The target is a STAS domain-containing protein from Mycobacteriaceae, or possibly one domain of it: MTFRRPRTRRRHRDRARFVCRVEHSTTIVAVRGDIDGSNAYDLLQEARGRTVIRHAPLILDLTAVTFLGADGLRTLLAISRRHASTAPPWIVVPGRAASRLLQIGDTARQIPTAESVHEALTILFWDDLVNG

The starting binder is a nanobody, numbered sequentially along its chain: QVQLVESGGGLVQAGGSLRLSCAASGSNLNFFWVGWYRQAPGKQRELVAAIYLEREPRYADSVKGRFTLSRDNAKNTVYLQMNSLKPEDTAVYYCNVKNNDRYWGQGTQVTVSS

Co-folded model of the target and the binder:
Amino acid sequence: MTFRRPRTRRRHRDRARFVCRVEHSTTIVAVRGDIDGSNAYDLLQEARGRTVIRHAPLILDLTAVTFLGADGLRTLLAISRRHASTAPPWIVVPGRAASRLLQIGDTARQIPTAESVHEALTILFWDDLVNG
Amino acid sequence: QVQLVESGGGLVQAGGSLRLSCAASGSNLNFFWVGWYRQAPGKQRELVAAIYLEREPRYADSVKGRFTLSRDNAKNTVYLQMNSLKPEDTAVYYCNVKNNDRYWGQGTQVTVSS
Repeated sequence: MTFRRPRTRRRHRDRARFVCRVEHSTTIVAVRGDIDGSNAYDLLQEARGRTVIRHAPLILDLTAVTFLGADGLRTLLAISRRHASTAPPWIVVPGRAASRLLQIGDTARQIPTAESVHEALTILFWDDLVNG
Repeated sequence: QVQLVESGGGLVQAGGSLRLSCAASGSNLNFFWVGWYRQAPGKQRELVAAIYLEREPRYADSVKGRFTLSRDNAKNTVYLQMNSLKPEDTAVYYCNVKNNDRYWGQGTQVTVSS
């Protein structure tokens, strides 16, 4: 007996790694490596899981991302477009690679950003440790 | 780019009221952060009130119940209504807005006399 299976998509584990931690009751998802078409869906699922499904605040820490491709940008824009005002807040810490792409590609300035995780926490939770 | 014009500051007696305005013009006026900071002589700049992603305004403890932050997106203007003013509210007040970039107003002086 053989069921028809969809073609197995290659997992792109070595190009990017996702590390989660909790700080001030928010989840920080740190990404290291490259985000392209092979792993952009994983980024989307992490964001949806935190903000939509589990109703938890989210910081996407992209400071260790070395490359963010067009599919990564499209994913961030899709998260922003689908973010309801009643959902828990989210913010991106883009780092150098992502900042450059956001400046060019997020022309409507729809993706909320901070320059550091510390600033992100201040914006989300009014943490007095960061002066703006 | 973005230009901010602040207005509404001045001299007022304790117990009085002022309304600060911050009007934004230019391109890319979709700010996810709008807020007011203040800086008194010899002190560090402090956050007074802010709105993030169209959520409920938040306030520093020292101004809760006296200050009200609002925004008019049609006019791209942010307001700070300051009631029951005290001498310790004397400061230069700065409008601050953020998209991918952060923008500051020039500052407006608020002086509250006894």

The site spans the target's loop and strand around P89 and W90, the loop from A108 to T113, and helical residues including E119, I123 and W126. All structures and shifts in binding here are computed, not measured. Each mutant is built from, and compared with, the best design so far, called the incumbent.

How does L53F+R55L affect the predicted favourability of binding? In the binder's CDR2, L53 grazes the target's W90 and P112, while R55 hydrogen-bonds to the A87 backbone and rests on P89. It falls sharply, and the mutant cannot be placed reliably. Leucine cannot make that hydrogen bond, and phenylalanine may fit poorly at 53, but either change could be responsible.

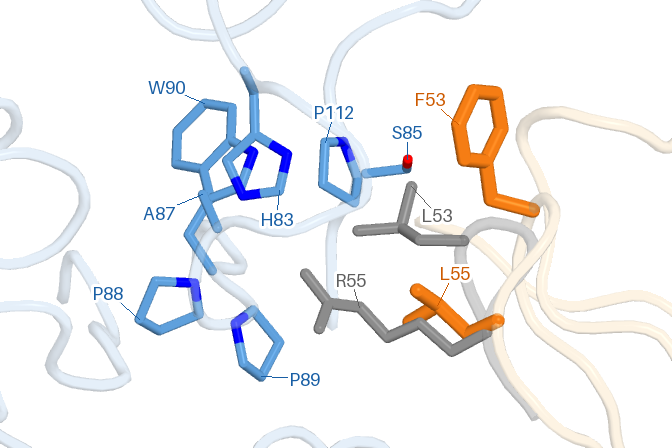
L53F+R55L near the target's A87, P89, W90 and P112, with old side chains gray, new ones orange and target residues blue. Here and below, any dashes link polar atoms that lie close in one sampled model; the text follows the consensus of the predictions, so the two can differ.

Does F32H leave predicted binding unchanged? F32, in CDR1, lies against the target's P112 and T113. No, binding goes down. Histidine hydrogen-bonds to the R109 backbone and touches I111 and P112, but leaves T113. Here the new bond may not repay the cost of burying a more polar ring.

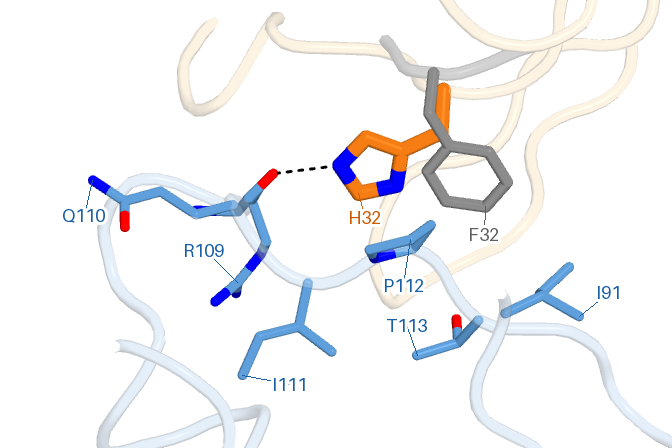
F32H beside the target's R109 to T113.

Does R55Y, which replaces the arginine touching the target's A87 and P89, damage modelled binding? It doesn't; binding improves. Tyrosine lies against H83, S85 and P89 and hydrogen-bonds to H83 and the backbones of A87 and P88, while the binder's L53 settles against P112. A rigid ring with a polar tip probably suits this loop better than a flexible, charged chain. This mutant becomes the incumbent.

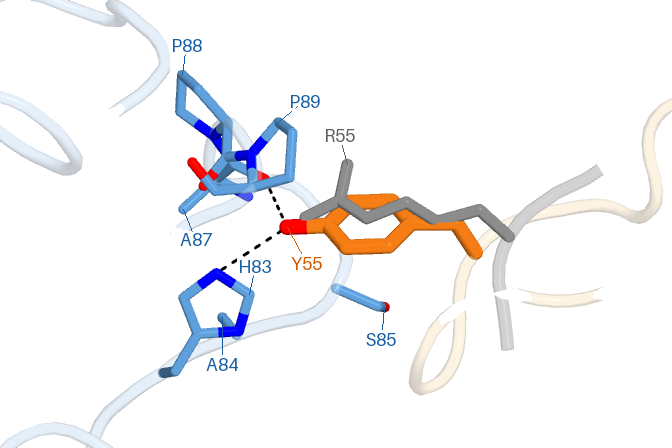
R55Y at the target's loop from H83 to P89.

Weaker or stronger in prediction: the binder with Y52F+N99Y? Y52, in CDR2, sits among the target's P89, I91, P112, I123 and L124 and hydrogen-bonds to the W90 backbone; N99, in CDR3, touches the target's R109. Much weaker, with no trustworthy model of the complex. Losing the hydroxyl at 52 is a plausible cause, though added bulk at 99 could also matter.

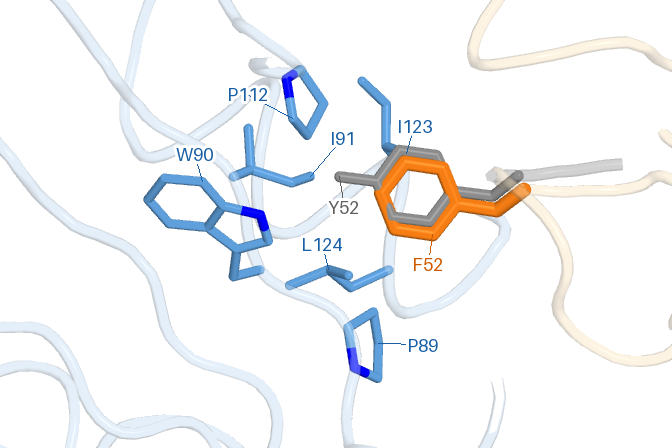
Y52F among the target's P89, W90, I91, P112, I123 and L124.

What does F32H+N100M do to computed binding? F32 contacts the target's P112 and T113, and N100, in CDR3, touches R109. Binding goes up. H32 bonds to the R109 backbone and touches P112, M100 reaches the target's S99, L102 and Q103 as well as R109, and the binder's K98 gains a hydrogen bond to the T113 backbone. Since F32H alone hurt earlier, methionine's longer, nonpolar reach is the likelier source of the gain, but it is never tested alone. Both changes join the incumbent.

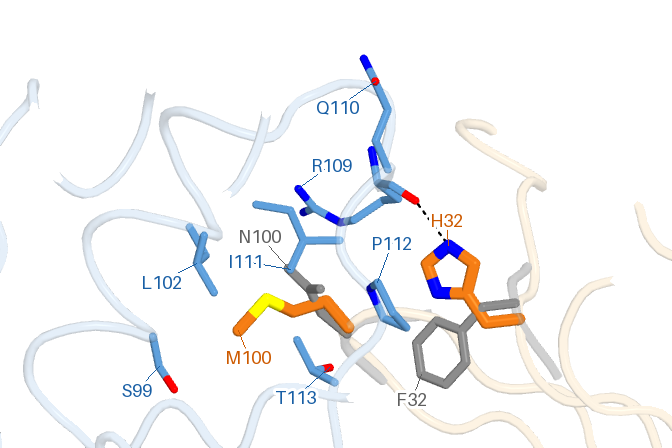
F32H+N100M with the target's S99, L102 and R109 to T113.

Is predicted binding the same after N30S+R58Q? N30, in CDR1, hydrogen-bonds to the target's backbone at A108 and R109; R58, in CDR2, bonds to the L124 backbone and leans on W126. No, it drops steeply, and the binder's position becomes uncertain. Both replacements are polar but shorter, so either may fail to reach its backbone partner.

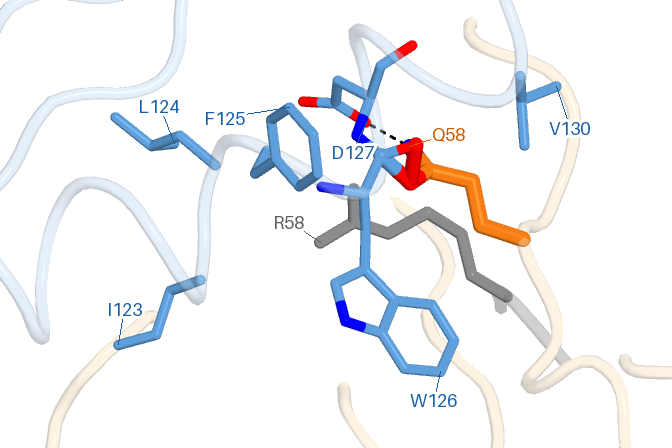
R58Q near the target's I123 to D127.

Does Y52M harm modelled binding? The tyrosine fills the target's hydrophobic patch around I91, P112 and L124 and bonds to the W90 backbone. It does; binding suffers badly, and no dependable arrangement emerges. Methionine is hydrophobic but has neither ring nor hydroxyl, which suggests that greasiness alone is not enough here.

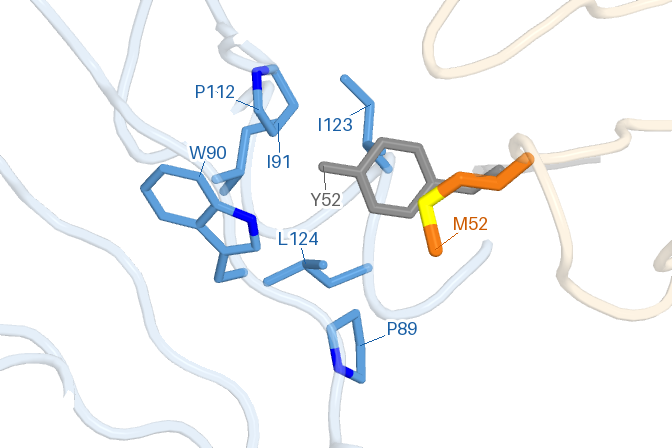
Y52M overlaid on the incumbent's pose, with the target's P89, W90, I91, P112, I123 and L124.

Is the binder with L53I expected to be weaker or stronger? L53 rests against the target's P112. Much weaker. Isoleucine keeps no consistent contact with the target, and the binder's M100 loses its contact with R109. Branching nearer the backbone may disturb CDR2, though these few lost contacts hardly explain so large a fall.

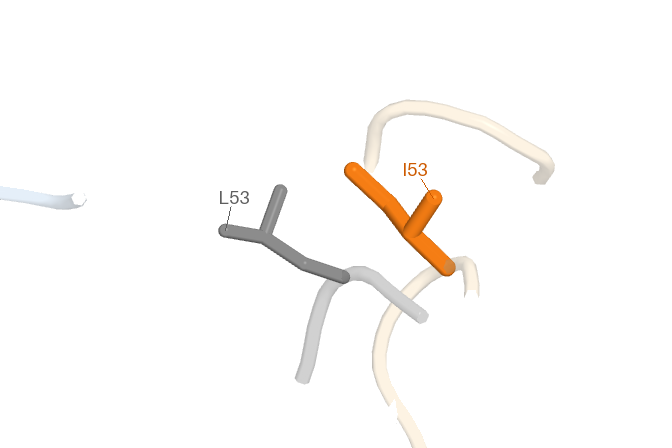
L53I in an overlay of the two binders, with no target residue close enough to draw.

How does predicted binding respond to N30I+R102H? N30 bonds to the target's A108 and R109 backbone, and the binder's R102, in CDR3, forms a salt bridge with E119. It goes far down, leaving no credible placement. Isoleucine's side chain cannot hydrogen-bond, and histidine is short and mostly neutral, so two polar anchors are probably lost together.

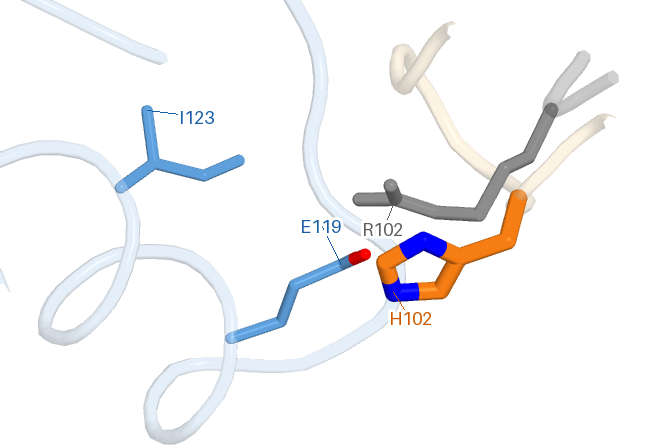
R102H overlaid on the incumbent's pose, near the target's E119 and I123.

Does L29S+W33F leave computed binding unchanged? Both residues are in CDR1, where L29 has no lasting contact with the target and W33 touches I123. No, binding goes up. S29 stays clear of the target and F33 still touches I123. Elsewhere, the binder's R58 gains a salt bridge with the target's D127, and the backbone of its Y59 bonds to N131. The smaller ring might let the binder settle closer to this helix, but local contacts do not reveal which change helps. The incumbent takes both.

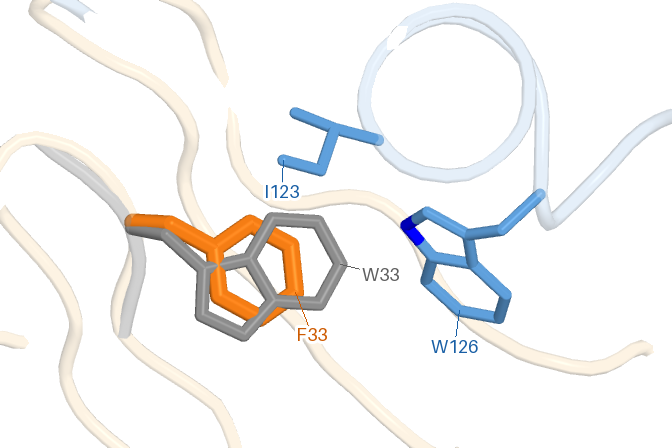
W33F beside the target's I123 and W126.

Is modelled binding damaged by R58G+Y59G? R58 now bonds to the target's I123 and L124 backbones, lies against W126 and pairs with D127, while Y59 bonds through its own backbone to N131. It is, severely. G58 only brushes W126, and G59 only skims W126, D127 and N131. Removing the arginine side chain probably costs much, and two adjacent glycines may also loosen the backbone.

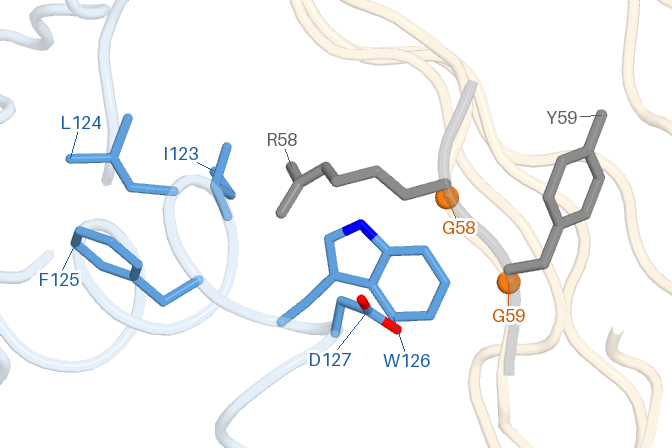
R58G+Y59G along the target's I123 to D127.

Weaker or stronger, as predicted: the binder with H32F+Y55R? H32 bonds to the target's R109 backbone and touches I111 and P112; Y55 engages the loop from H83 to P89. Much weaker. F32 touches I111, P112 and T113 without the hydrogen bond. R55 bonds to the S85 and A87 backbones and keeps P89, but loses H83 and P88. The binder's Y59 and D61 also let go of the target's N131. Given the earlier single changes, losing the tyrosine is the likelier cause.

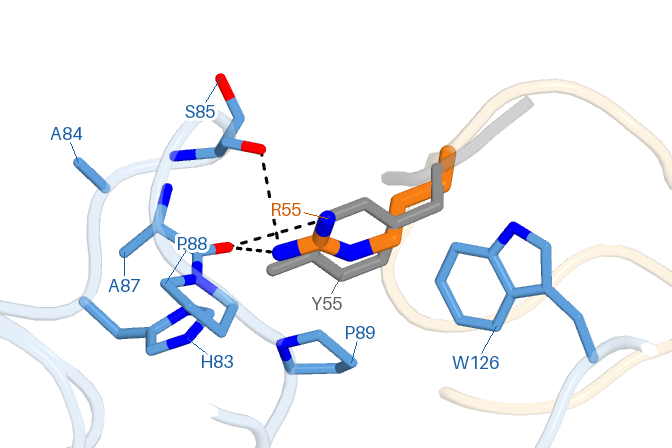
Y55R with the target's H83 to P89 and W126.

How is the computed favourability of binding affected by Y55R+K98R? Y55 holds that same target loop, and K98, in CDR3, bonds to the T113 backbone. It goes down a long way. R55 again misses H83 and P88, and the binder's Y59 and D61 again lose N131. Yet R98 forms a salt bridge with the target's E119, and the binder's D101 forms another with R109. New charge pairs apparently cannot offset the losses, and Y55R, shared with the previous mutant, is the main suspect.

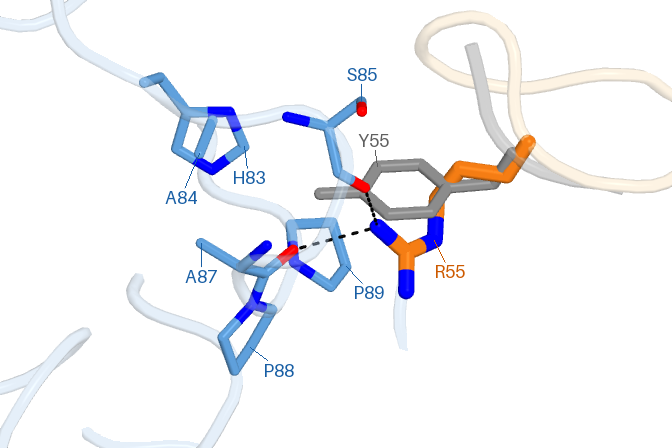
Y55R against the target's H83 to P89.

Does predicted binding hold steady with N30Y+H32I? N30 bonds to the target's backbone at A108 and R109, and H32 bonds at R109 while touching I111 and P112. No, it falls greatly, and the complex cannot be modelled with confidence. Tyrosine may be too large to make asparagine's bonds, and isoleucine cannot make histidine's; their effects cannot be separated.

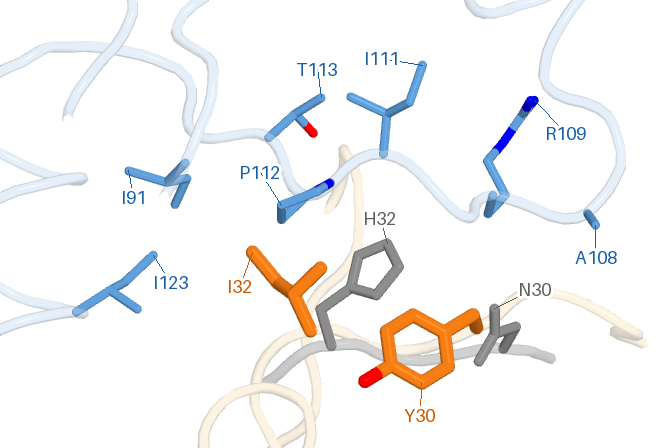
N30Y+H32I near the target's A108, R109, I111, P112 and T113.

Does Y52E impair expected binding? Y52 still sits among the target's P89, I91, P112, I123 and L124, bonded to the W90 backbone. It does, heavily, and no reliable binding position is found. Glutamate would put a charge among nonpolar residues and, like methionine, it lacks the ring and hydroxyl that this spot seems to need.

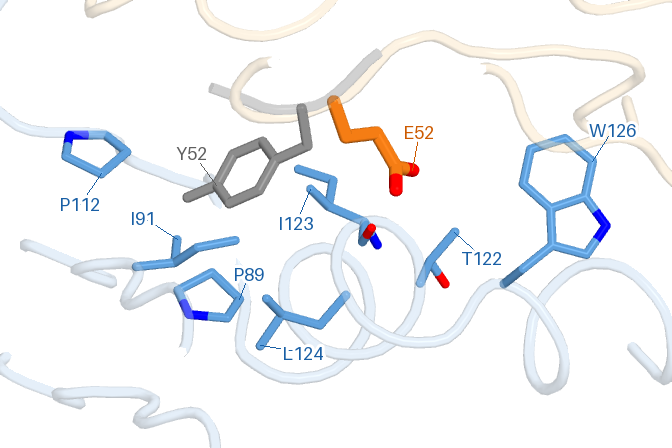
Y52E among the target's P89, I91, P112, I123 and L124.

The best design overall carries L29S+F32H+W33F+R55Y+N100M. It is predicted to bind far better than the starting nanobody, with a confidently modelled interface: QVQLVESGGGLVQAGGSLRLSCAASGSNSNFHFVGWYRQAPGKQRELVAAIYLEYEPRYADSVKGRFTLSRDNAKNTVYLQMNSLKPEDTAVYYCNVKNMDRYWGQGTQVTVSS

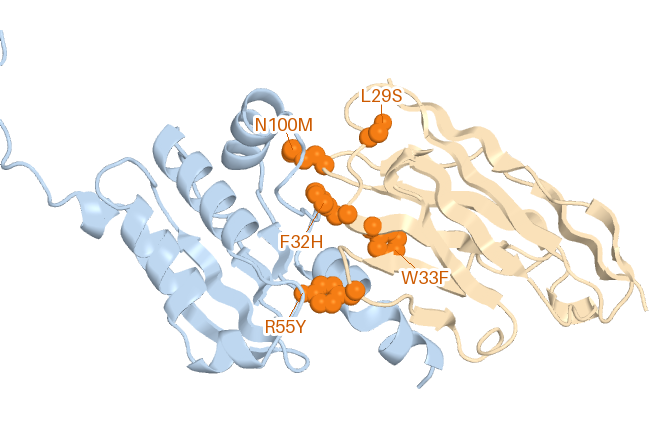
The final complex, with the target pale blue, the binder pale orange and side chains that differ from the start as orange spheres.

Against this target, the predictions favor two tyrosines in the binder's CDR2, each combining ring contacts with hydrogen bonds: Y52 in the hydrophobic patch beside W90, and Y55 on the loop from H83 to P89. Between them, leucine suits position 53 better than isoleucine. Single changes support all three choices.

Evidence for the rest comes from paired changes and is less certain. The predictions favor binder residues N30 and H32 bonding to the target's A108 and R109 backbone, although histidine at 32 hurt when tried alone. They also favor a long nonpolar side chain at binder position 100, reaching the target's L102, and phenylalanine at 33 against I123, accompanied by serine at 29. Arginines at binder positions 58 and 102 supply salt bridges to the target's D127 and E119. The changes to avoid are replacing either tyrosine, shortening those arginines, and giving up the backbone hydrogen bonds of N30.